Side chains at the interface of a minibinder and a HIRAN domain protein

A tryptophan on a loop, next to a proline, is the most distinctive residue of the site studied here on a HIRAN domain-containing protein from Actinomycetes. The binder facing it is a helical miniprotein of 75 residues. Every structure described is computed, and every effect reflects a model's assessment of the interface, not a measurement.

Target sequence: MSRARTNGRKSSPLADIVAAATLEEPRYPLDEQIEVVGETYHIKGIRRVFEEAGMPITESGVTLKSVRCILVPEPWNEHDPNAVAVMIGQNQVGYLAADLAASYTDGLQRIARLGYLATGEARVWVKSDDGIIRARVTILIPDASQFG

Starting binder sequence: MTLEEAKAEFERVFAEFEEVMNSDPEFKRLGKFNYAIVKLIQKAAKDAPPEKGIARYQQGIEAMLDFIKAYEASQ

Structure prediction before any mutation:
Amino acid sequence: MSRARTNGRKSSPLADIVAAATLEEPRYPLDEQIEVVGETYHIKGIRRVFEEAGMPITESGVTLKSVRCILVPEPWNEHDPNAVAVMIGQNQVGYLAADLAASYTDGLQRIARLGYLATGEARVWVKSDDGIIRARVTILIPDASQFG
Amino acid sequence: MTLEEAKAEFERVFAEFEEVMNSDPEFKRLGKFNYAIVKLIQKAAKDAPPEKGIARYQQGIEAMLDFIKAYEASQ
Repeated sequence: MSRARTNGRKSSPLADIVAAATLEEPRYPLDEQIEVVGETYHIKGIRRVFEEAGMPITESGVTLKSVRCILVPEPWNEHDPNAVAVMIGQNQVGYLAADLAASYTDGLQRIARLGYLATGEARVWVKSDDGIIRARVTILIPDASQFG
Repeated sequence: MTLEEAKAEFERVFAEFEEVMNSDPEFKRLGKFNYAIVKLIQKAAKDAPPEKGIARYQQGIEAMLDFIKAYEASQ
């Protein structure tokens, strides 16, 4: 018998969803280069990405060049049921822009109903600017048609 | 379909889903993801205007039934 340990971790609903999902192998080619939006509202998640990678955030800036990203559709989102959250591990780093999310969400929801989440590649740049974290997240993901 | 009808059907399917989760550990393990999403959809449906509420309930029903079908096919 083994004792479950949480190590004091508390997870958000998105973190729980990612932890429970089967992550798809990336659907090559990853033809779509996308700038993630809303990073400023997800600085805590971005900071944790760098903490988990063991890479301190500096005033000169630091880049994680290639990490897995995960696309999580949010059909429960009251403001936009087409919303697609962008995750790195269990940390949210932003969203797809609304018009892009609209082209992805139906396919992503279809595979999510079977327990799968699509993945891609992310590049994350951050710097500390006078105590304020600035971040830019760019991802490479399959064209939306690969989910259609 | 009315909001009341959509909600009632959702609740019927959700009760079945929960019952199987409580009696079948493998279903529970594989269905955790779906269960989490469906609970969030249910919450959104309750807070939505009637038209959107109907669509949300139907969305949750579809998710549960699709998972059940896939699970049964895999047994």

The target's tryptophan is Trp76, which shares its loop with Pro75, Asn77 and Glu78. Nearby target helices present Pro13, Asp16, Ile17 and Ala20 in one stretch, and Gln109, Ala112, Arg113 and Leu114 in another. The binder meets this surface with helices 2 and 3. All substitutions are in the binder, and each variant is compared with its parent, the best design up to that point.

The predicted interaction between the target and the p.Ala36Leu/p.Ile41Leu/p.Gln59Thr variant benefits greatly. On helix 2, Ala36 has no steady contact, whereas the longer leucine reaches the target's Asp16 and Ile17. Leu41 keeps the isoleucine's contact with target Pro75 and adds Trp76. On helix 3, position 59 trades a hydrogen bond to target Gln109 for packing against Pro75. Broader nonpolar contact is a plausible cause, though this variant cannot apportion the credit. It becomes the parent.

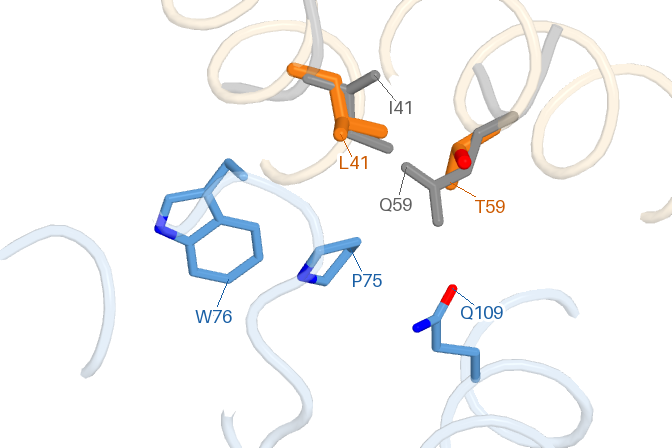
The p.Ile41Leu and p.Gln59Thr substitutions near target Pro75, Trp76 and Gln109, with old side chains gray, new ones orange and target residues blue. Each close-up shows one of several predicted models, with close polar atoms joined by dashes; the description keeps to bonds found in a majority of the models.

The p.Leu36Met/p.Leu40Ile/p.Arg56Tyr variant is predicted to bind far less strongly than the parent. Met36 keeps the leucine's partners, and Ile40 adds target Ile17 to Pro13 and Trp76. On helix 3, Tyr56 rests against target Trp76 but gives up the arginine's hydrogen bond to the Asn77 backbone. Binder Ala44 also leaves Trp76, while binder Lys52 gains a hydrogen bond to the target's Glu78 backbone. A disturbed fit around the loop may be responsible, but no single substitution can be blamed. The parent stays.

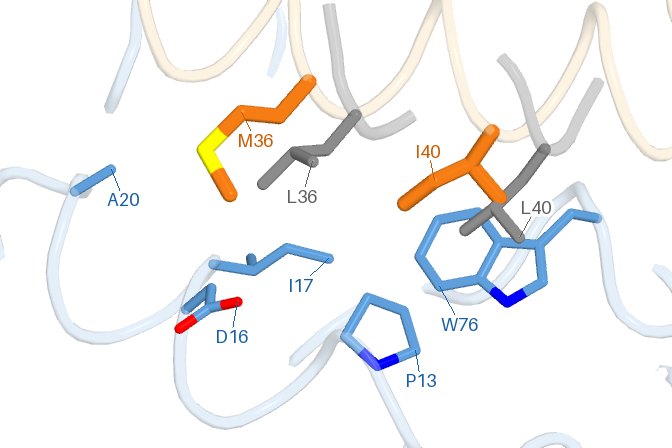
The p.Leu40Ile and p.Leu36Met substitutions near target Pro13, Asp16, Ile17 and Trp76.

For p.Asp47Lys, predicted affinity is essentially flat. Asp47, on helix 2, has no steady partner, and the lysine forms a salt bridge with target Glu78. Charge pairs exposed to water often repay little more than the cost of forming them, which may be the case here. The lysine is not kept.

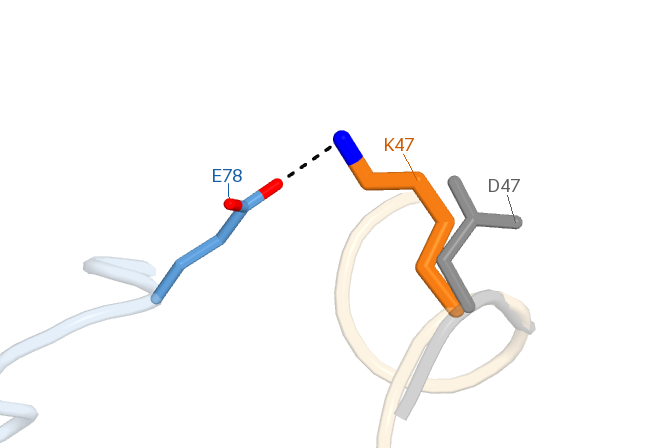
The p.Asp47Lys substitution beside target Glu78.

Modelled binding by the p.Lys52Glu variant trails that of the parent. Lys52, on helix 3, only grazes target Glu78, and the glutamate makes no lasting contact. Charges act at a distance, however, so the likely cost is an acid placed near another acid. Lys52 stays.

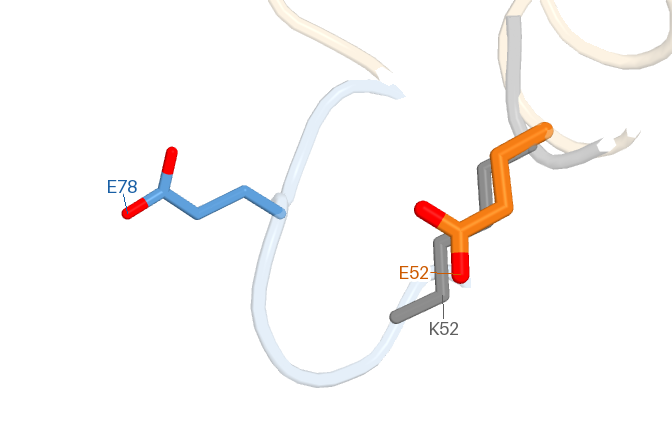
The p.Lys52Glu substitution with target Glu78.

Computed affinity following p.Leu40Glu turns out lower. Both side chains lie against the target's Pro13 and Trp76 from helix 2, so the partners are the same and the chemistry differs. A carboxylate pressed against these rings probably loses water without finding a compensating charge. Leu40 is retained.

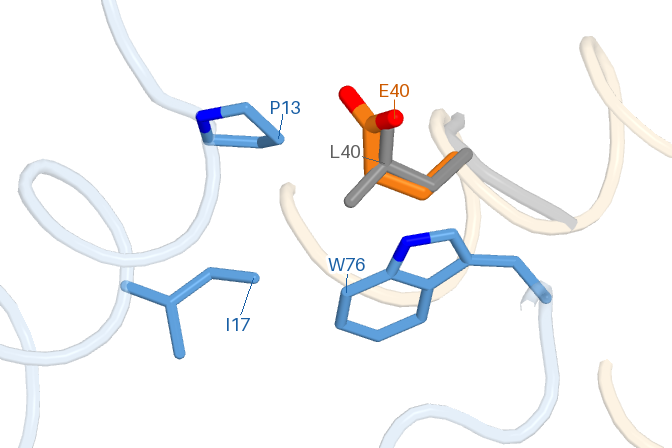
The p.Leu40Glu substitution near target Pro13, Ile17 and Trp76.

The modelled interaction between the target and the p.Phe33Ile/p.Leu36Asp/p.Leu41Phe variant suffers. On helix 2, Ile33 keeps most of the phenylalanine's partners but loses target Ala20, and Phe41 still meets target Pro75 and Trp76. Asp36 scarcely reaches the target's Asp16 and Ile17, and brings a like charge toward the former. Elsewhere, binder Arg29, Leu30 and Tyr71 gain contacts, while binder Ala44, Arg56 and Thr59 lose contacts with the tryptophan loop. The losses seem to outweigh the gains, and none of these substitutions is kept.

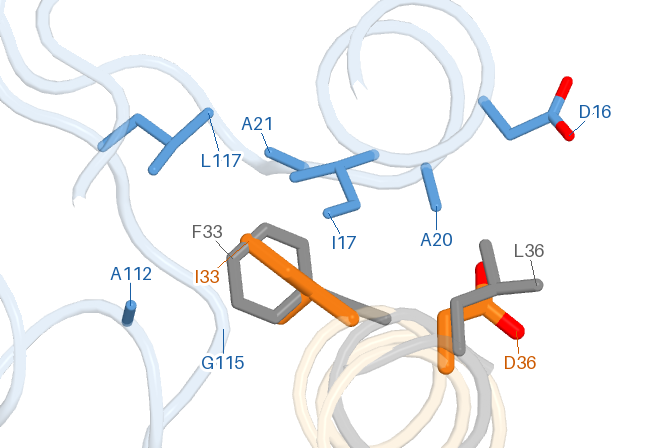
The p.Phe33Ile and p.Leu36Asp substitutions near target Asp16, Ile17, Ala20, Ala21 and Ala112.

The p.Ile37Asp variant is expected to bind far less strongly than the parent. Ile37, on helix 2, spans the target's Ile17 and Trp76, linking a helix to the loop. With aspartate, the binder cannot be placed reliably, so there are no new contacts to interpret. Presumably a short, charged side chain is poorly tolerated between those hydrophobic residues. Ile37 stays.

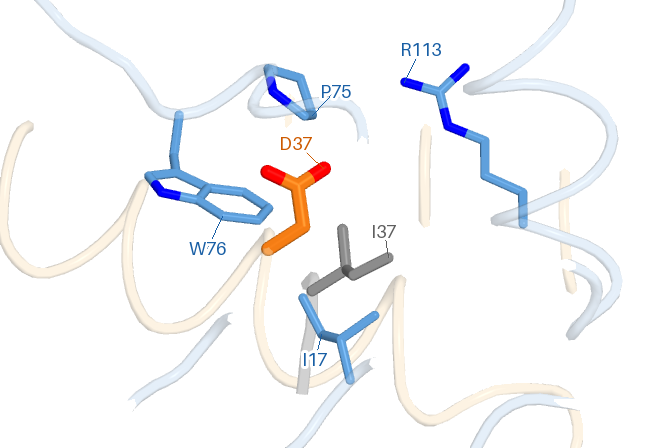
The p.Ile37Asp substitution with target Ile17, Pro75, Trp76 and Arg113.

For p.Ala48Leu, predicted affinity goes up. Ala48 sits in the loop after helix 2 with no steady contact, and leucine reaches target Glu78. Even a glutamate has methylene groups that a nonpolar neighbour can cover. Binder Arg56 also gains a hydrogen bond to the target's Pro75 backbone and packing against Pro81. These gains appear to outweigh binder Thr59 leaving Pro75 and binder Asp47 approaching the like charge of Glu78. This variant becomes the parent.

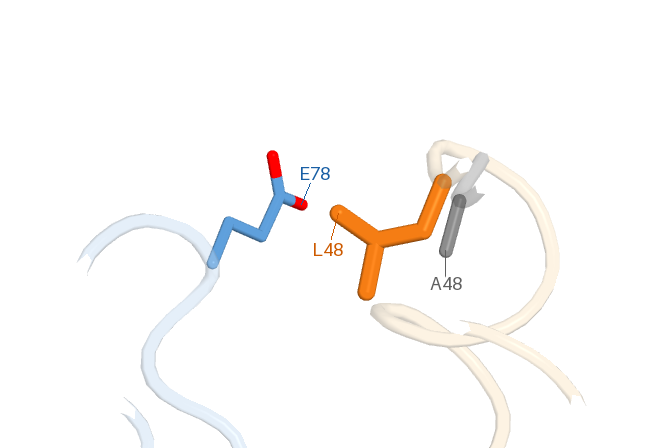
The p.Ala48Leu substitution beside target Glu78.

Predicted binding by the p.Leu41Val variant falls short of the parent's. Valine still touches target Pro75 and Trp76, so the list of partners does not explain the loss. Being shorter and branched next to the backbone, it may cover them less snugly. Leu41 is retained.

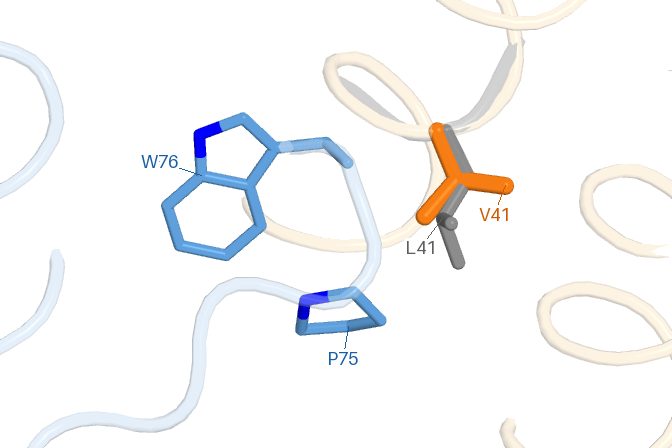
The p.Leu41Val substitution near target Pro75 and Trp76.

Modelled affinity following p.Leu41Met/p.Glu62Gln/p.Asp66Trp turns out much lower. Met41 keeps the leucine's partners. In the parent, Glu62 and Asp66 on helix 3 each form a salt bridge with target Arg113. Gln62 loses steady contact, while Trp66 lies against the target's Arg113 and Leu114 with no charge to offer. Losing those bridges is the likeliest explanation, although neither acid is tested alone. The parent stays.

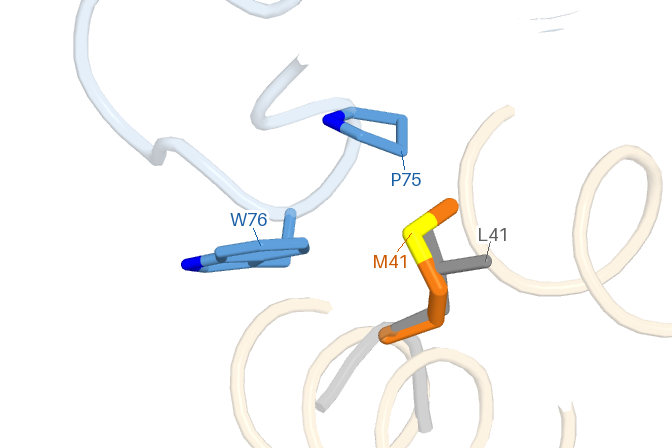
The p.Leu41Met substitution near target Pro75 and Trp76.

The computed interaction between the target and the p.Asp47Arg/p.Leu48Phe/p.Ala70Lys variant suffers. Arg47 replaces a like-charge approach to target Glu78 with a salt bridge, and Phe48 covers that residue as leucine does. On helix 3, where Ala70 only brushes target Leu114, lysine packs against it and hydrogen bonds to its backbone. Binder Asn34 loses its packing on target Arg113, but otherwise the contacts look favorable and do not explain the result. The variant is set aside.

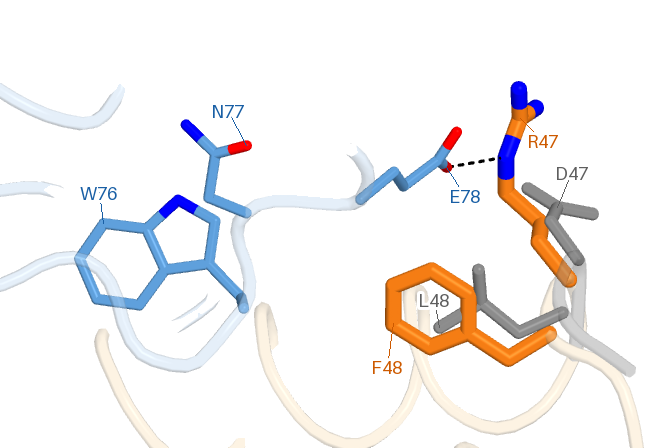
The p.Leu48Phe and p.Asp47Arg substitutions near target Trp76, Asn77 and Glu78.

The p.Ile37Phe variant is predicted to bind less strongly than the parent. The ring keeps the target's Ile17 and Trp76 and adds Pro75 and Ala112, and binder Leu40 and Thr59 gain contacts too. Yet binder Asn34 and Ala63 both stop packing against target Arg113. The extra bulk may shift the binder at the expense of that part of the site. Ile37 is retained.

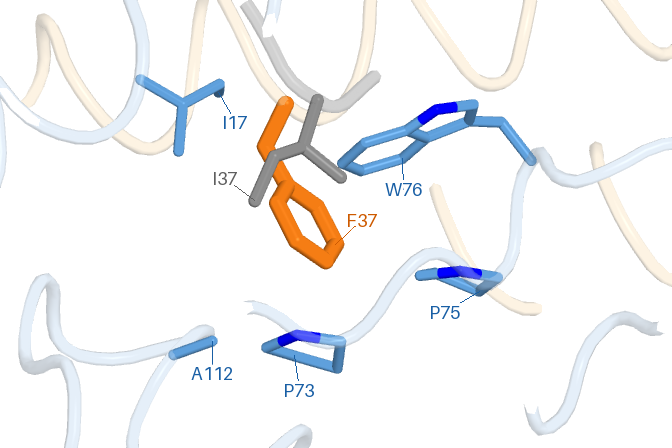
The p.Ile37Phe substitution near target Ile17, Pro75, Trp76 and Ala112.

For p.Leu40His, predicted affinity drops sharply. Histidine meets target Pro13 and Trp76 just as leucine does, so the contacts alone give no reason. Together with the glutamate result, this suggests that the position needs a nonpolar side chain of suitable shape, and that avoiding negative charge is not enough. Leu40 stays.

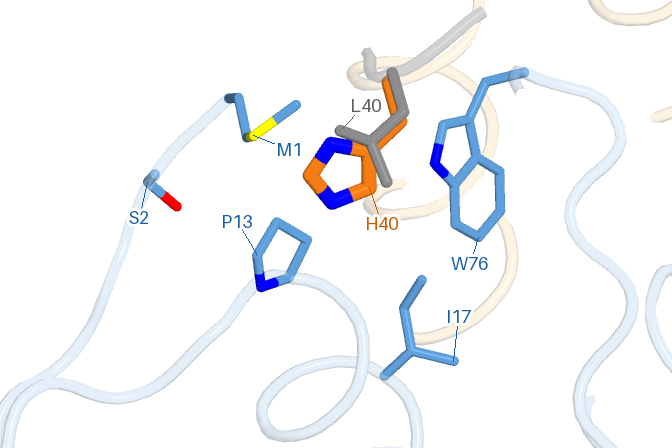
The p.Leu40His substitution near target Pro13, Ile17 and Trp76.

Computed binding by the p.Ala63Asp variant resembles that of the parent. Either residue on helix 3 rests against target Arg113, but the aspartate forms no salt bridge, and binder Asn34 loses its packing there. With binder Glu62 and Asp66 already paired to the arginine, another acid may have little to add. Ala63 is kept.

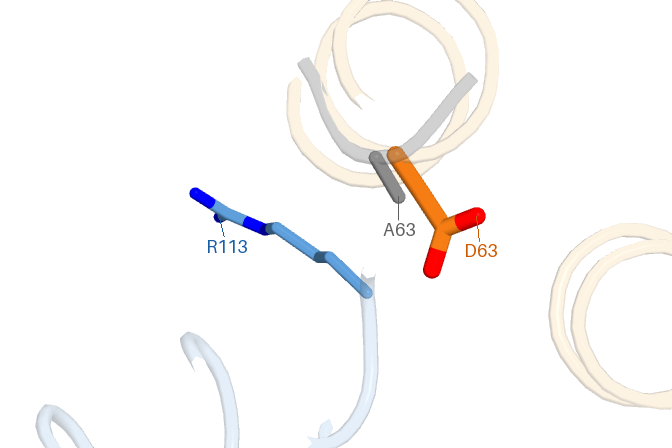
The p.Ala63Asp substitution beside target Arg113.

Predicted affinity following p.Ala44Gln turns out much lower. Ala44, on helix 2, sits directly against target Trp76, whereas glutamine only skims Trp76 and Glu78. Binder Leu48 comes away from Glu78, and even the distant binder Phe33 loses target Ala20. There seems to be room for little more than a methyl group, so that a longer, polar side chain displaces the helix. Ala44 stays.

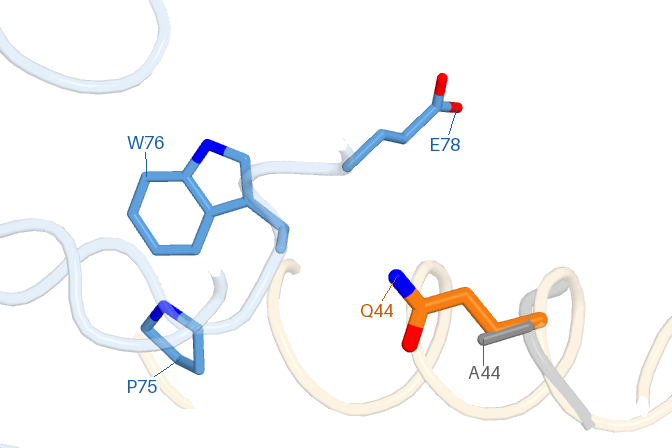
The p.Ala44Gln substitution near target Pro75, Trp76 and Glu78, with the old binder laid onto the new pose.

The predicted interaction between the target and the p.Leu41Ile variant suffers. This restores the starting residue, which here touches both target Pro75 and Trp76, as leucine does. The two are isomers, so shape is the probable difference: isoleucine, like valine, branches next to the backbone. The comparison isolates position 41 and suggests that its leucine contributes to the first variant's gain. Leu41 is retained.

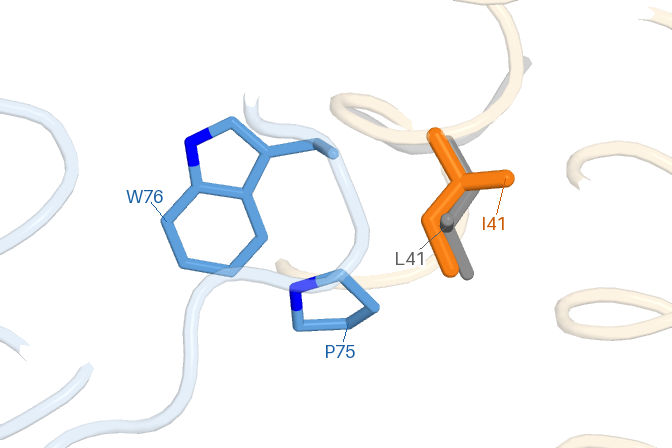
The p.Leu41Ile substitution near target Pro75 and Trp76.

The p.Phe33Ala variant is predicted to bind far more strongly than the parent. Phe33 touches the target's Ile17, Ala20, Ala21, Ala112, Gly115 and Leu117, while alanine keeps only Ala20 and Ala21. Binder Ile37, however, now also reaches target Pro75. The contacts do not readily explain so large a gain, but the ring may crowd the site, and removing it may let helix 2 settle. The earlier isoleucine here comes with other substitutions and cannot test that idea. Ala33 is kept.

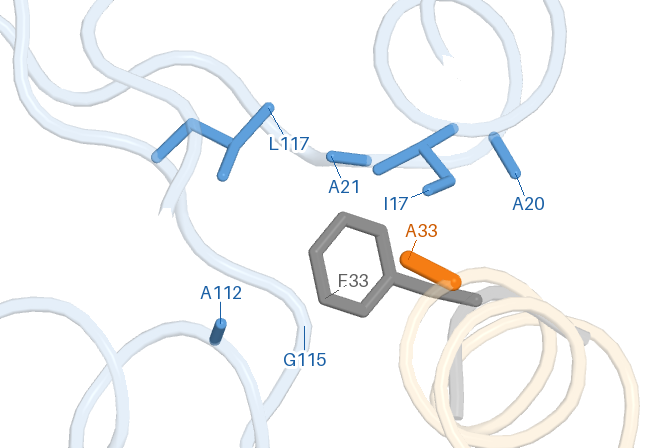
The p.Phe33Ala substitution near target Ile17, Ala20, Ala21, Ala112, Gly115 and Leu117.

The best design overall is p.Phe33Ala/p.Ala36Leu/p.Ile41Leu/p.Ala48Leu/p.Gln59Thr. It is predicted to bind far better than the starting binder, and its interface is modelled with confidence.

Final binder sequence: MTLEEAKAEFERVFAEFEEVMNSDPEFKRLGKANYLIVKLLQKAAKDLPPEKGIARYQTGIEAMLDFIKAYEASQ

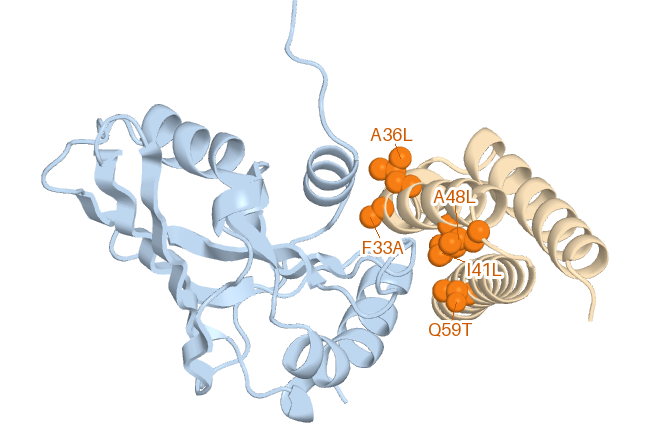
The whole final complex, with the target pale blue, the binder pale orange and side chains that differ from the start as orange spheres.

Against this target, the predictions favor a nonpolar face on helix 2, fitted to the target's Pro13, Ile17, Pro75 and Trp76. Its core is binder Ile37, Leu40, Leu41 and Ala44. Position 37 prefers isoleucine to an acid or an aromatic ring, position 40 prefers leucine to polar residues, and position 41 prefers leucine to valine or isoleucine. Positions 33 and 44 do best as alanine. At the edges, binder Leu48 helps, apparently by covering target Glu78, while binder Leu36 and Thr59 belong to a favored combination but are never tested alone.

Around that face, the predictions favor keeping binder Arg56 against the backbone of the target's loop and binder Glu62 and Asp66 against target Arg113, though this evidence comes from combined substitutions. Extra complementary charge at binder position 47 or 63 brings no predicted benefit. The things to avoid are charged or polar residues in the nonpolar core, an acid at position 52, and bulk at positions 33, 37 and 44, even where the larger side chain touches more of the target.